# Shaping a minibinder for a Lachancea NAD(+) diphosphatase

Our target is NAD(+) diphosphatase from Lachancea, possibly a single domain of it: MSTLATRPITHSLHYSQEVLNRVSFLRKDPKFIEEALAHAETVFIPFDEYMPFINERDGIMVRLNRKEIDEVVTEKKSTRNLVFLGLSLSAKSNFVYSARYRGTPTFAVNVSDINSNSSPLRELLESYRRLESFKDLNRLTLEESSIVSQARMYLQWLDTHKFCSICGSKTLAVDAGTRLRCLNATCVSNHRVSNVCFPRTDPVVISAITNRDNTKVLLCRSGAPRNKERKLYSCVSGFVDPSETLEVAVAREIWEETGLNTDKVQILMSQPWPFPNNLMIGCVAIADDNQIPDLTHDRELDEVRWVPCSVLESILKQEESSTGFIEDETTGLNLPNNKSVAYMLMNYIVGQSRSGAAGSN

We start from this 87-residue minibinder: MDLSEVDRMGSPEEAIMFLYRELKRLRDEGSSDRALIREILRRLYDLFYNYYYRDPPKMFFDEPYLFTDDEAAANMIYYVERWMERR

Predicted complex (target, then binder):
């Protein structure tokens, strides 16, 4: 019997936990999906407008059983309302497929279209609270947020891709909601990989900038009014353009926002960001600190500051305030907390600098 | 407020301007309708993402749980106004 073991994770950010064995090769196996849907322990997680529900009594994300979602499942075939997310990593599940693949099957269920009149499922859901904002999602555990991230990305994609972009025919959700097919048998999308449509994942680079000696970090402030009011400094970020390497995208974004040329780029980590479909890619860039910044190209930033690593280290060790930022009155720098990629990148640079070096500023 | 009118508008530009004006009005009035503000923010974000991503109003994506809905609205207004200036 084969079970995917829990693998080490390099960071513990929301949306990033490995909580399910996706068994992606079983998505197209109709016997597997049939058995997974029918199993008594199978978990169905309801989503309304791409948001989960919580039970206010214990604060836990709502999980339903097969009977409770019967209204949805009686619709035959791979509906747009069901997505197989994976098998739980628990060794104690009673579901085993092919004597090899153990885990509790977990599905996302889109309940957005259910009429509240005469619906037992809608009536059941009224006893729970639907989360309504990005801030509400902070109530989720790391594990819950990771399930929500996968579910949102599939469900949004299914809702926005009802027609083939080549020929305009309807699409059919297949492979338990994880793939789309054009219903026009003669469409090139059924014969070539020229318009294969998968759930969108848009790469975004986010980069912390250090000097060649690794003694300083360039901190950046957006011109947006609340970032200025809160004195919030962070990293440079932007989408990867078509046909760019991550390293090129980092260099381009840094130049566009700060006017600095970069020497090297190191790719460190990533975080799924389901708002709506981003993959945040955390990088460190090296730029000579003798250059004069130019903020006038794209005008995204209104200030940049080189901050000694020793100063930054002392700020990053502080606890977040009630606002959620790490606030330092001495320097006037307010920073993202330890739940962000920006924090992780800054802390990495500081850690690399610590070997006997002290900031001179 | 019924935002279904947005779905019938003839261009993304018309939809953005309508939502922007409604967002400003709600903030200027000091509205407590947080659900409506959130929906306007989501629709504006989706419009920029789907039609104008990588176009210059750049939005912060890594800190959504740090900003209140009112703070996010203030920033969105700024980004839309910067986008209007560039057209």
């Amino acid at each position: 019997m084969s079970t995917l073991a829990t693998r080490p994770i390099t960071h513990s950010l929301h949306y990033s936990q490995e909580v399910l064995n996706r068994v992606s090769f079983l998505r197209k196996d109709p016997k597997f999906i049939e058995e997974a849907l029918a199993h008594a322990e199978t978990v169905f997680i309801p989503f309304d407008e791409y948001m989960p529900f919580i039970n206010e009594r214990d604060g836990i994300m709502v999980r339903l059983n097969r009977k409770e979602i019967d209204e949805v499942v009686t619709e035959k075939k791979s509906t747009r309302n069901l997505v197989f997310l994976g098998l739980s990593l628990s060794a104690k599940s009673n579901f085993v497929y092919s004597a090899r693949y153990r885990g509790t099957p977990t599905f996302a269920v889109n309940v957005s279209d259910i009429n509240s009149n005469s619906s037992p499922l809608r009536e059941l859901l009224e006893s729970y609270r639907r989360l309504e904002s990005f801030k509400d999602l902070n109530r989720l555990t790391l594990e819950e947020s990771s399930i929500v991230s996968q579910a949102r990305m599939y469900l949004q994609w299914l809702d926005t891709h009802k027609f083939c972009s080549i020929c305009g025919s309807k699409t059919l959700a297949v492979d338990a909601g994880t793939r789309l097919r054009c219903l026009n048998a003669t469409c090139v999308s059924n014969h070539r990989v020229s318009n294969v449509c998968f759930p969108r994942t848009d790469p975004v680079v986010i980069s912390a900038i250090t000097n060649r000696d690794n003694t300083k970090v360039l901190l950046c402030r957006s011109g947006a009014p609340r970032n200025k009011e809160r004195k919030l400094y962070s990293c440079v970020s932007g989408f990867v353009d078509p046909s760019e390497t991550l390293e090129v995208a980092v260099a381009r974004e840094i130049w566009e926002e700060t006017g600095l040329n970069t020497d090297k780029v190191q790719i460190l980590m990533s975080q799924p960001w389901p708002f709506p479909n981003n993959l945040m890619i955390g990088c460190v860039a090296i730029a000579d600190d003798n250059q004069i910044p130019d903020l006038t190209h794209d005008r995204e930033l209104d200030e940049v500051r080189w901050v000694p690593c020793s100063v930054l280290e002392s700020i990053l060790k502080q606890e977040e305030s009630s606002t959620g930022f790490i606030e330092d009155e001495t320097t006037g720098l307010n920073l993202p907390n330890n739940k962000s990629v920006a924090y992780m990148l800054m802390n990495y640079i500081v850690g690399q600098s610590r070997s006997g070096a002290a900031g001179s500023n | 407020m019924d935002l279904s009118e947005v779905d019938r508008m003839g261009s993304p530009e018309e939809a953005i301007m309508f939502l922007y004006r409604e967002l400003k009005r709600l903030r200027d009035e000091g509205s407590s309708d947080r659900a409506l503000i959130r929906e306007i923010l989501r629709r504006l974000y989706d419009l920029f993402y789907n039609y104008y991503y990588r176009d210059p109003p750049k939005m912060f994506f890594d800190e959504p749980y740090l900003f209140t809905d009112d703070e996010a609205a203030a920033n969105m207004i700024y980004y839309v106004e910067r986008w209007m200036e560039r057209r």

Let's look at the site. The binder's third and fourth helices lie across an aromatic stretch of the target that includes Phe134, Phe239 and Trp273, with acidic residues such as Asp202 and Asp241 alongside. Its fifth helix meets the target's segment from Gly223 to Arg230.

All the structures and effects we discuss are computed predictions, plausible but untested by experiment. Each design swaps residues in the binder and is compared with the baseline, the leading sequence at that point.

## 1. Arg54 to Glu

We begin in helix 3, where Arg54 forms a salt bridge with the target's Asp241 and a hydrogen bond to the backbone of Val240. We swap it for glutamate.

This design ranks worse, and the model cannot place it reliably on the target. With no new contacts to inspect, we can only infer that an acid beside Asp241 turns attraction into repulsion. We keep the starting sequence.

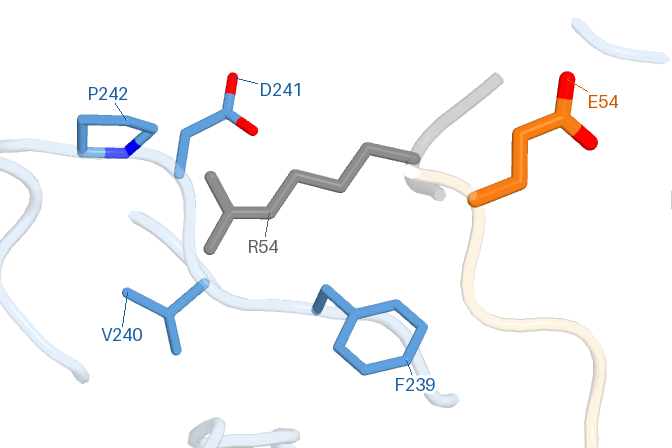
Arg54 to Glu, overlaid on the earlier pose near Val240 and Asp241, with the old side chain gray, the new one orange and the target's residues blue. The close-ups each come from a single predicted structure, whose polar contacts are dashed; the text counts only contacts that most of the models share.

## 2. Asp62 to Ser

Asp62, in helix 4, only grazes the target's Ile206, Ser234, Trp273 and Ser340. Here it becomes serine.

The ranking is essentially unchanged. Serine still brushes Trp273, so we have probably traded one marginal contact for another. The baseline stands.

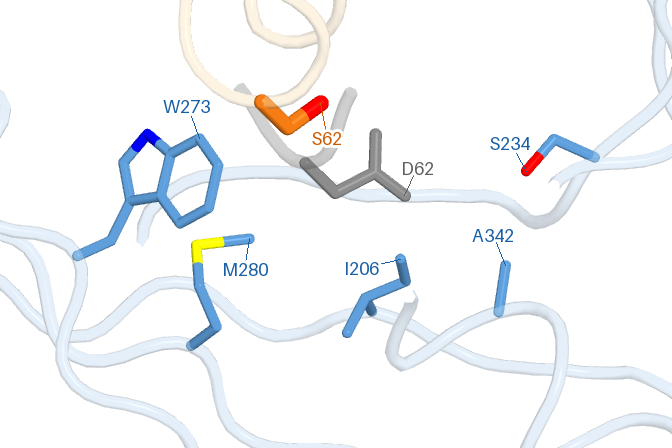
Asp62 to Ser, with the target's Ile206, Ser234 and Trp273.

## 3. Glu63 to Asp and Pro64 to Leu

Now take two neighbors in helix 4. Glu63, which skims the target's Trp273, Pro336 and Ser340, becomes aspartate. Pro64, resting against Phe134 and Trp273, becomes leucine.

The pair is computed to be favorable and gives us a new baseline. Asp63 makes only glancing contact with Asn227, while Leu64 stays against Phe134. Next door, the binder's Tyr65 gains contact with the target's Tyr15 and a hydrogen bond to Asn138. Replacing proline may let the helix settle differently, but we cannot separate the two swaps.

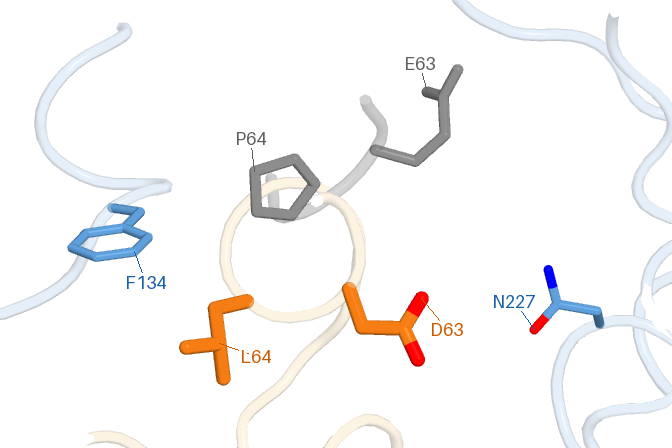
Glu63 to Asp and Pro64 to Leu near the target's Phe134 and Asn227, with the old binder overlaid on the new pose.

## 4. Phe67 to Asp

In the loop after helix 4, Phe67 lies against the target's Asn227, Arg230 and Phe325. What happens if we make it aspartate?

It ranks worse, so phenylalanine stays. Asp67 does form a salt bridge with Arg226, but it gives up the ring's contacts. That broad packing is probably worth more here than the added charge pair.

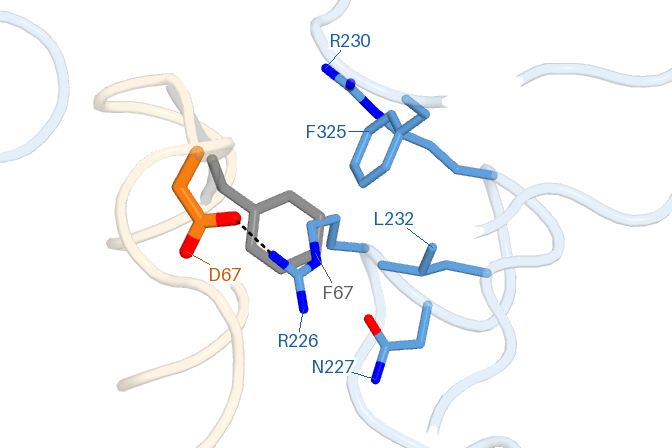
Phe67 to Asp among the target's Arg226, Asn227, Arg230 and Phe325.

## 5. Ala74 to Asp

Ala74, in helix 5, touches the target's Arg226. This swap also introduces an aspartate.

The change is computed to be favorable, and we carry it forward. Asp74 keeps the contact with Arg226 and adds a salt bridge to it. Compare this with position 67: the partner is the same arginine, but here the acid displaces no large side chain, which likely explains the difference.

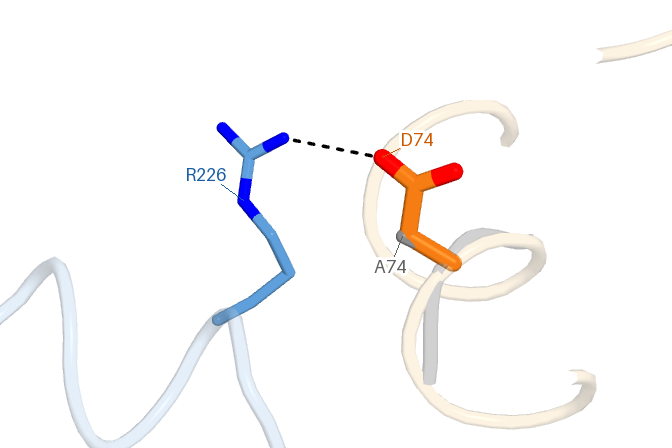
Ala74 to Asp beside the target's Arg226.

## 6. Asp62 to Phe

We return to Asp62 in helix 4, which in the current baseline makes a hydrogen bond to the target's Trp273. This time we try phenylalanine.

The computed effect is neutral, and we keep aspartate. The ring settles against Trp273 and Met280, perhaps just compensating for the lost hydrogen bond. With serine also making little difference, this position looks tolerant.

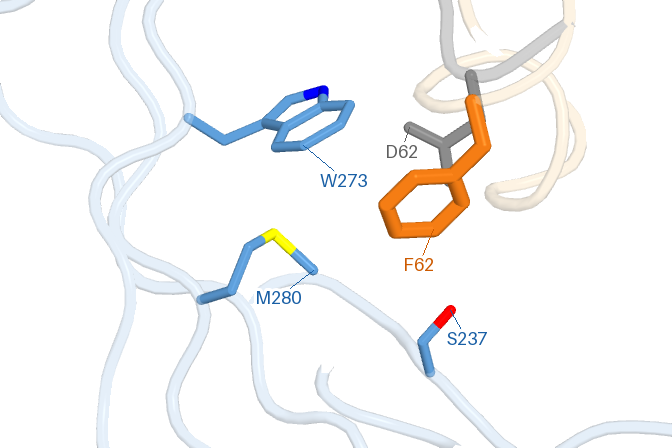
Asp62 to Phe, with the target's Ser237, Trp273 and Met280.

## 7. Glu71 to Tyr

Glu71, in helix 5, leans on the target's Arg226 and forms a salt bridge with Arg230. We swap it for tyrosine.

This design ranks far worse, with no dependable bound arrangement, and we set it aside. Tyrosine removes a negative charge beside these arginines and adds bulk. Either change could be responsible.

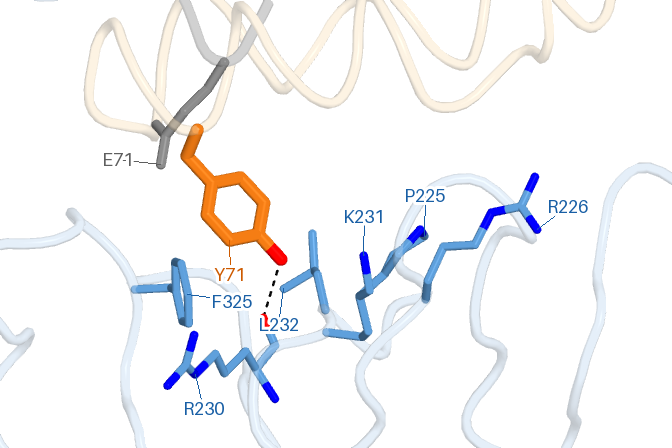
Glu71 to Tyr near the target's Arg226 and Arg230.

## 8. Pro56 to Met and Leu66 to Phe

Pro56, in the loop before helix 4, sits against the target's Asp298 and Glu300. Leu66, in helix 4, makes a hydrogen bond through its backbone to the target's Lys135. They become methionine and phenylalanine, respectively.

Together they rank better, and both enter the baseline. Met56 hardly reaches Glu300, while Phe66 now rests on Trp273. The binder's Lys58 also shifts, giving up salt bridges to Glu253 and Glu257 and nestling against Val204 and Ser237. The aromatic contact is an appealing explanation, though the altered loop could matter just as much.

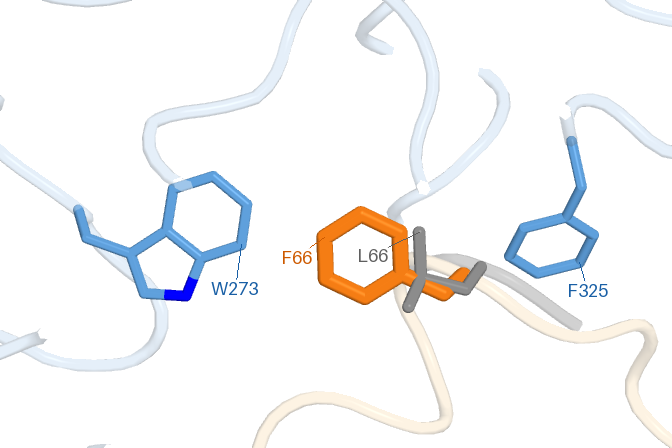
Leu66 to Phe, with the target's Trp273 and Phe325.

## 9. Arg38 to Leu and Tyr45 to Met

Both of these swaps are in helix 3. Arg38, by now only brushing the target's Glu132 and Ser133, becomes leucine. Tyr45, which contacts Phe275 and Pro276 and makes a hydrogen bond to the Phe275 backbone, becomes methionine.

The design ranks about level with the baseline, and neither swap is kept. Leu38 stays peripheral, and Met45 finds Phe134. That greasy contact may offset what the tyrosine supplied.

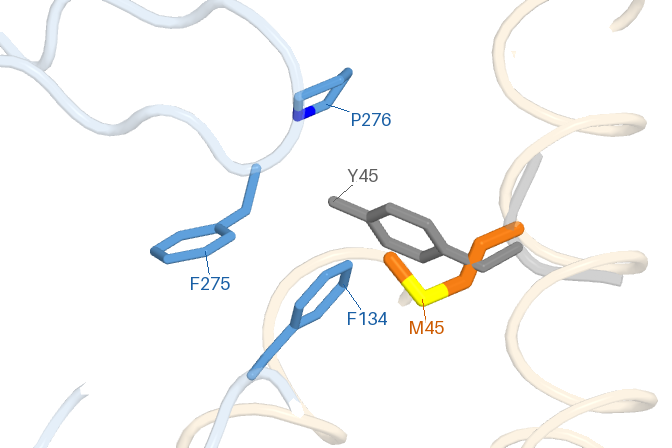
Tyr45 to Met among the target's Phe134, Phe275 and Pro276.

## 10. Arg54 to Leu and Lys58 to Asp

Arg54 in helix 3 pairs with the target's Asp241 and touches Pro242. Lys58 in helix 4 lies along Val204, Ser237, Phe239 and Met280, with a hydrogen bond to Asn278. We make the first leucine and the second aspartate.

The combination is computed to be unfavorable, leaving the baseline as it is. Leu54 loses the salt bridge. Asp58 gains a hydrogen bond to the Gly238 backbone but sits near the target's Glu253, Glu257 and Glu300. As in design 1, removing positive charge from an acidic neighborhood is the likely cost, though we cannot divide it between the swaps.

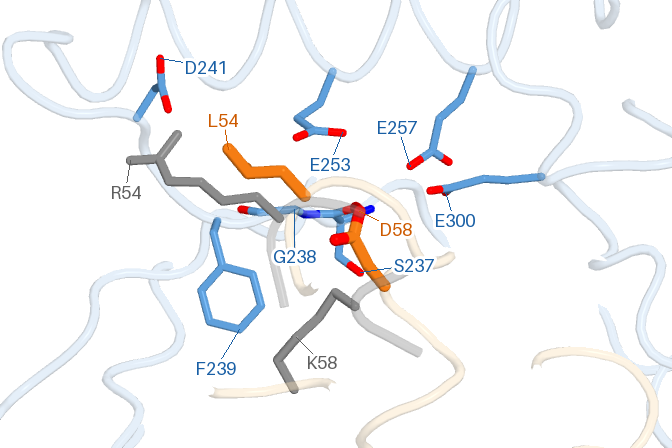
Arg54 to Leu and Lys58 to Asp, with the target's Gly238, Asp241, Glu253, Glu257 and Glu300.

## 11. Tyr78 to Met

Back in helix 5, Tyr78 covers the target's Gly223, Ala224 and Pro225. We replace it with methionine.

The result ranks far worse, and its position on the target is uncertain. Those small residues offer a shallow surface that plausibly suits a flat ring better than a flexible chain. Tyrosine stays.

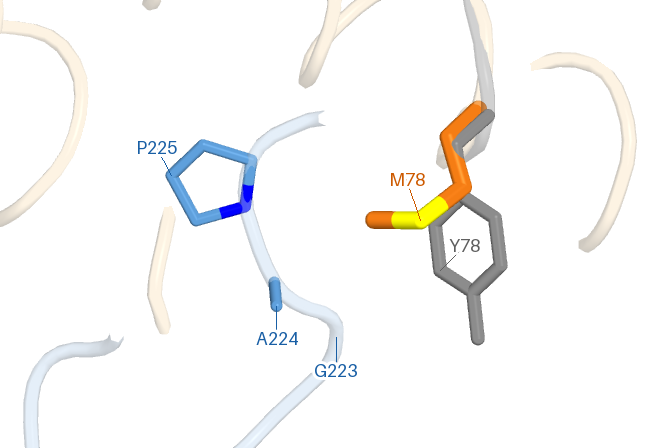
Tyr78 to Met beside the target's Gly223, Ala224 and Pro225.

## 12. Phe67 to Lys and Tyr79 to Asp

The loop residue Phe67 now contacts the target's Arg226, Asn227, Arg230 and Phe325, while Tyr79 in helix 5 rests on Ala224. They become lysine and aspartate, respectively.

This pair is computed to be strongly unfavorable, yields no trustworthy pose and is dropped. Lysine would bring positive charge to the arginines, and both swaps remove rings. That fits design 4, although the swap at 79 may share the blame.

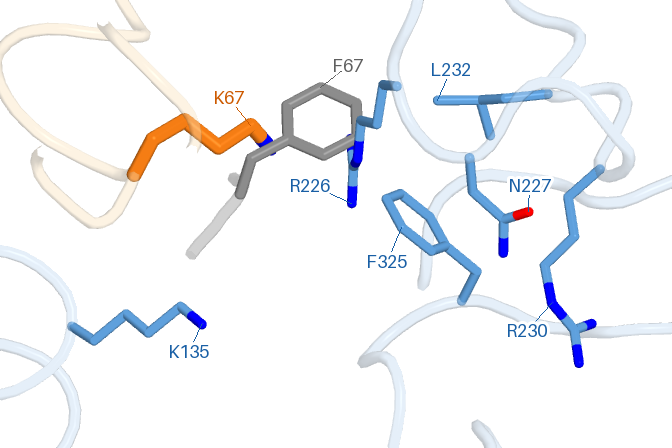
Phe67 to Lys near the target's Arg226, Asn227, Arg230 and Phe325.

## 13. Tyr53 to Lys

Tyr53, in helix 3, lies against the target's Phe239. We swap it for lysine.

This design ranks better and becomes the baseline. Lys53 maintains the Phe239 contact and adds a salt bridge to Asp202. Its hydrocarbon stem probably stands in for the ring, and the charge pair appears to outweigh any repulsion from the target's nearby Arg200.

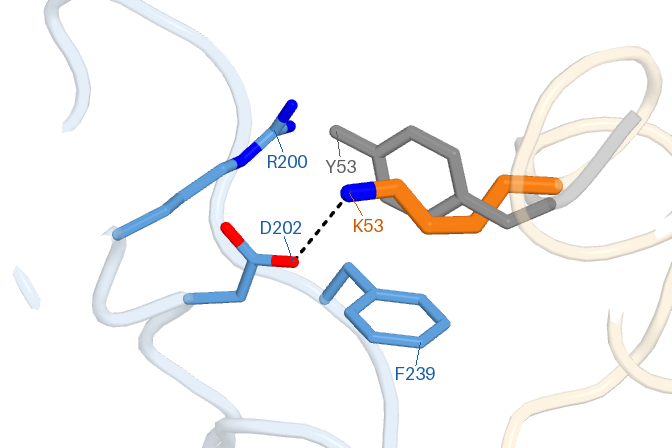
Tyr53 to Lys, with the target's Arg200, Asp202 and Phe239.

## What this target asks of a binder

Our best design overall carries Lys53, Met56, Asp63, Leu64, Phe66 and Asp74. It ranks far better than the start, with a confidently predicted interface: MDLSEVDRMGSPEEAIMFLYRELKRLRDEGSSDRALIREILRRLYDLFYNYYKRDMPKMFFDDLYFFTDDEAADNMIYYVERWMERR

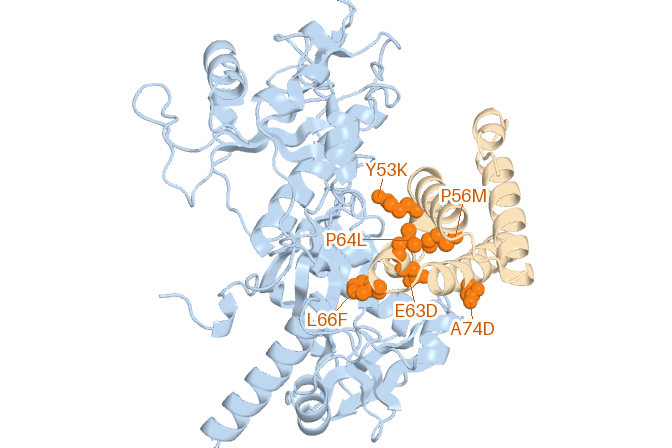
The final complex, with the target pale blue, the binder pale orange and the side chains changed from the start as orange spheres.

The predictions favor matching charge patch by patch. Keep the binder acidic at 71 and 74, facing the target's Arg226 and Arg230. Keep it basic at 53 and 54, toward Asp202 and Asp241, and retain the long lysine at 58, bearing in mind that it was changed only together with 54.

They also favor rings at 67, against the target's arginine-bearing helix, and at 78, over Gly223 to Pro225. The binder's Leu64, Tyr65 and Phe66 cover the Phe134 and Trp273 patch, while Tyr49 and Asn75 supply hydrogen bonds, although none of these was tested alone. Position 62 appears flexible, and 38 and 45 tolerate a joint swap.

Avoid placing acids beside the target's acidic residues, or trading a well-seated side chain for a charge that abandons its contacts. In these models, a new salt bridge helps most clearly when the existing packing survives.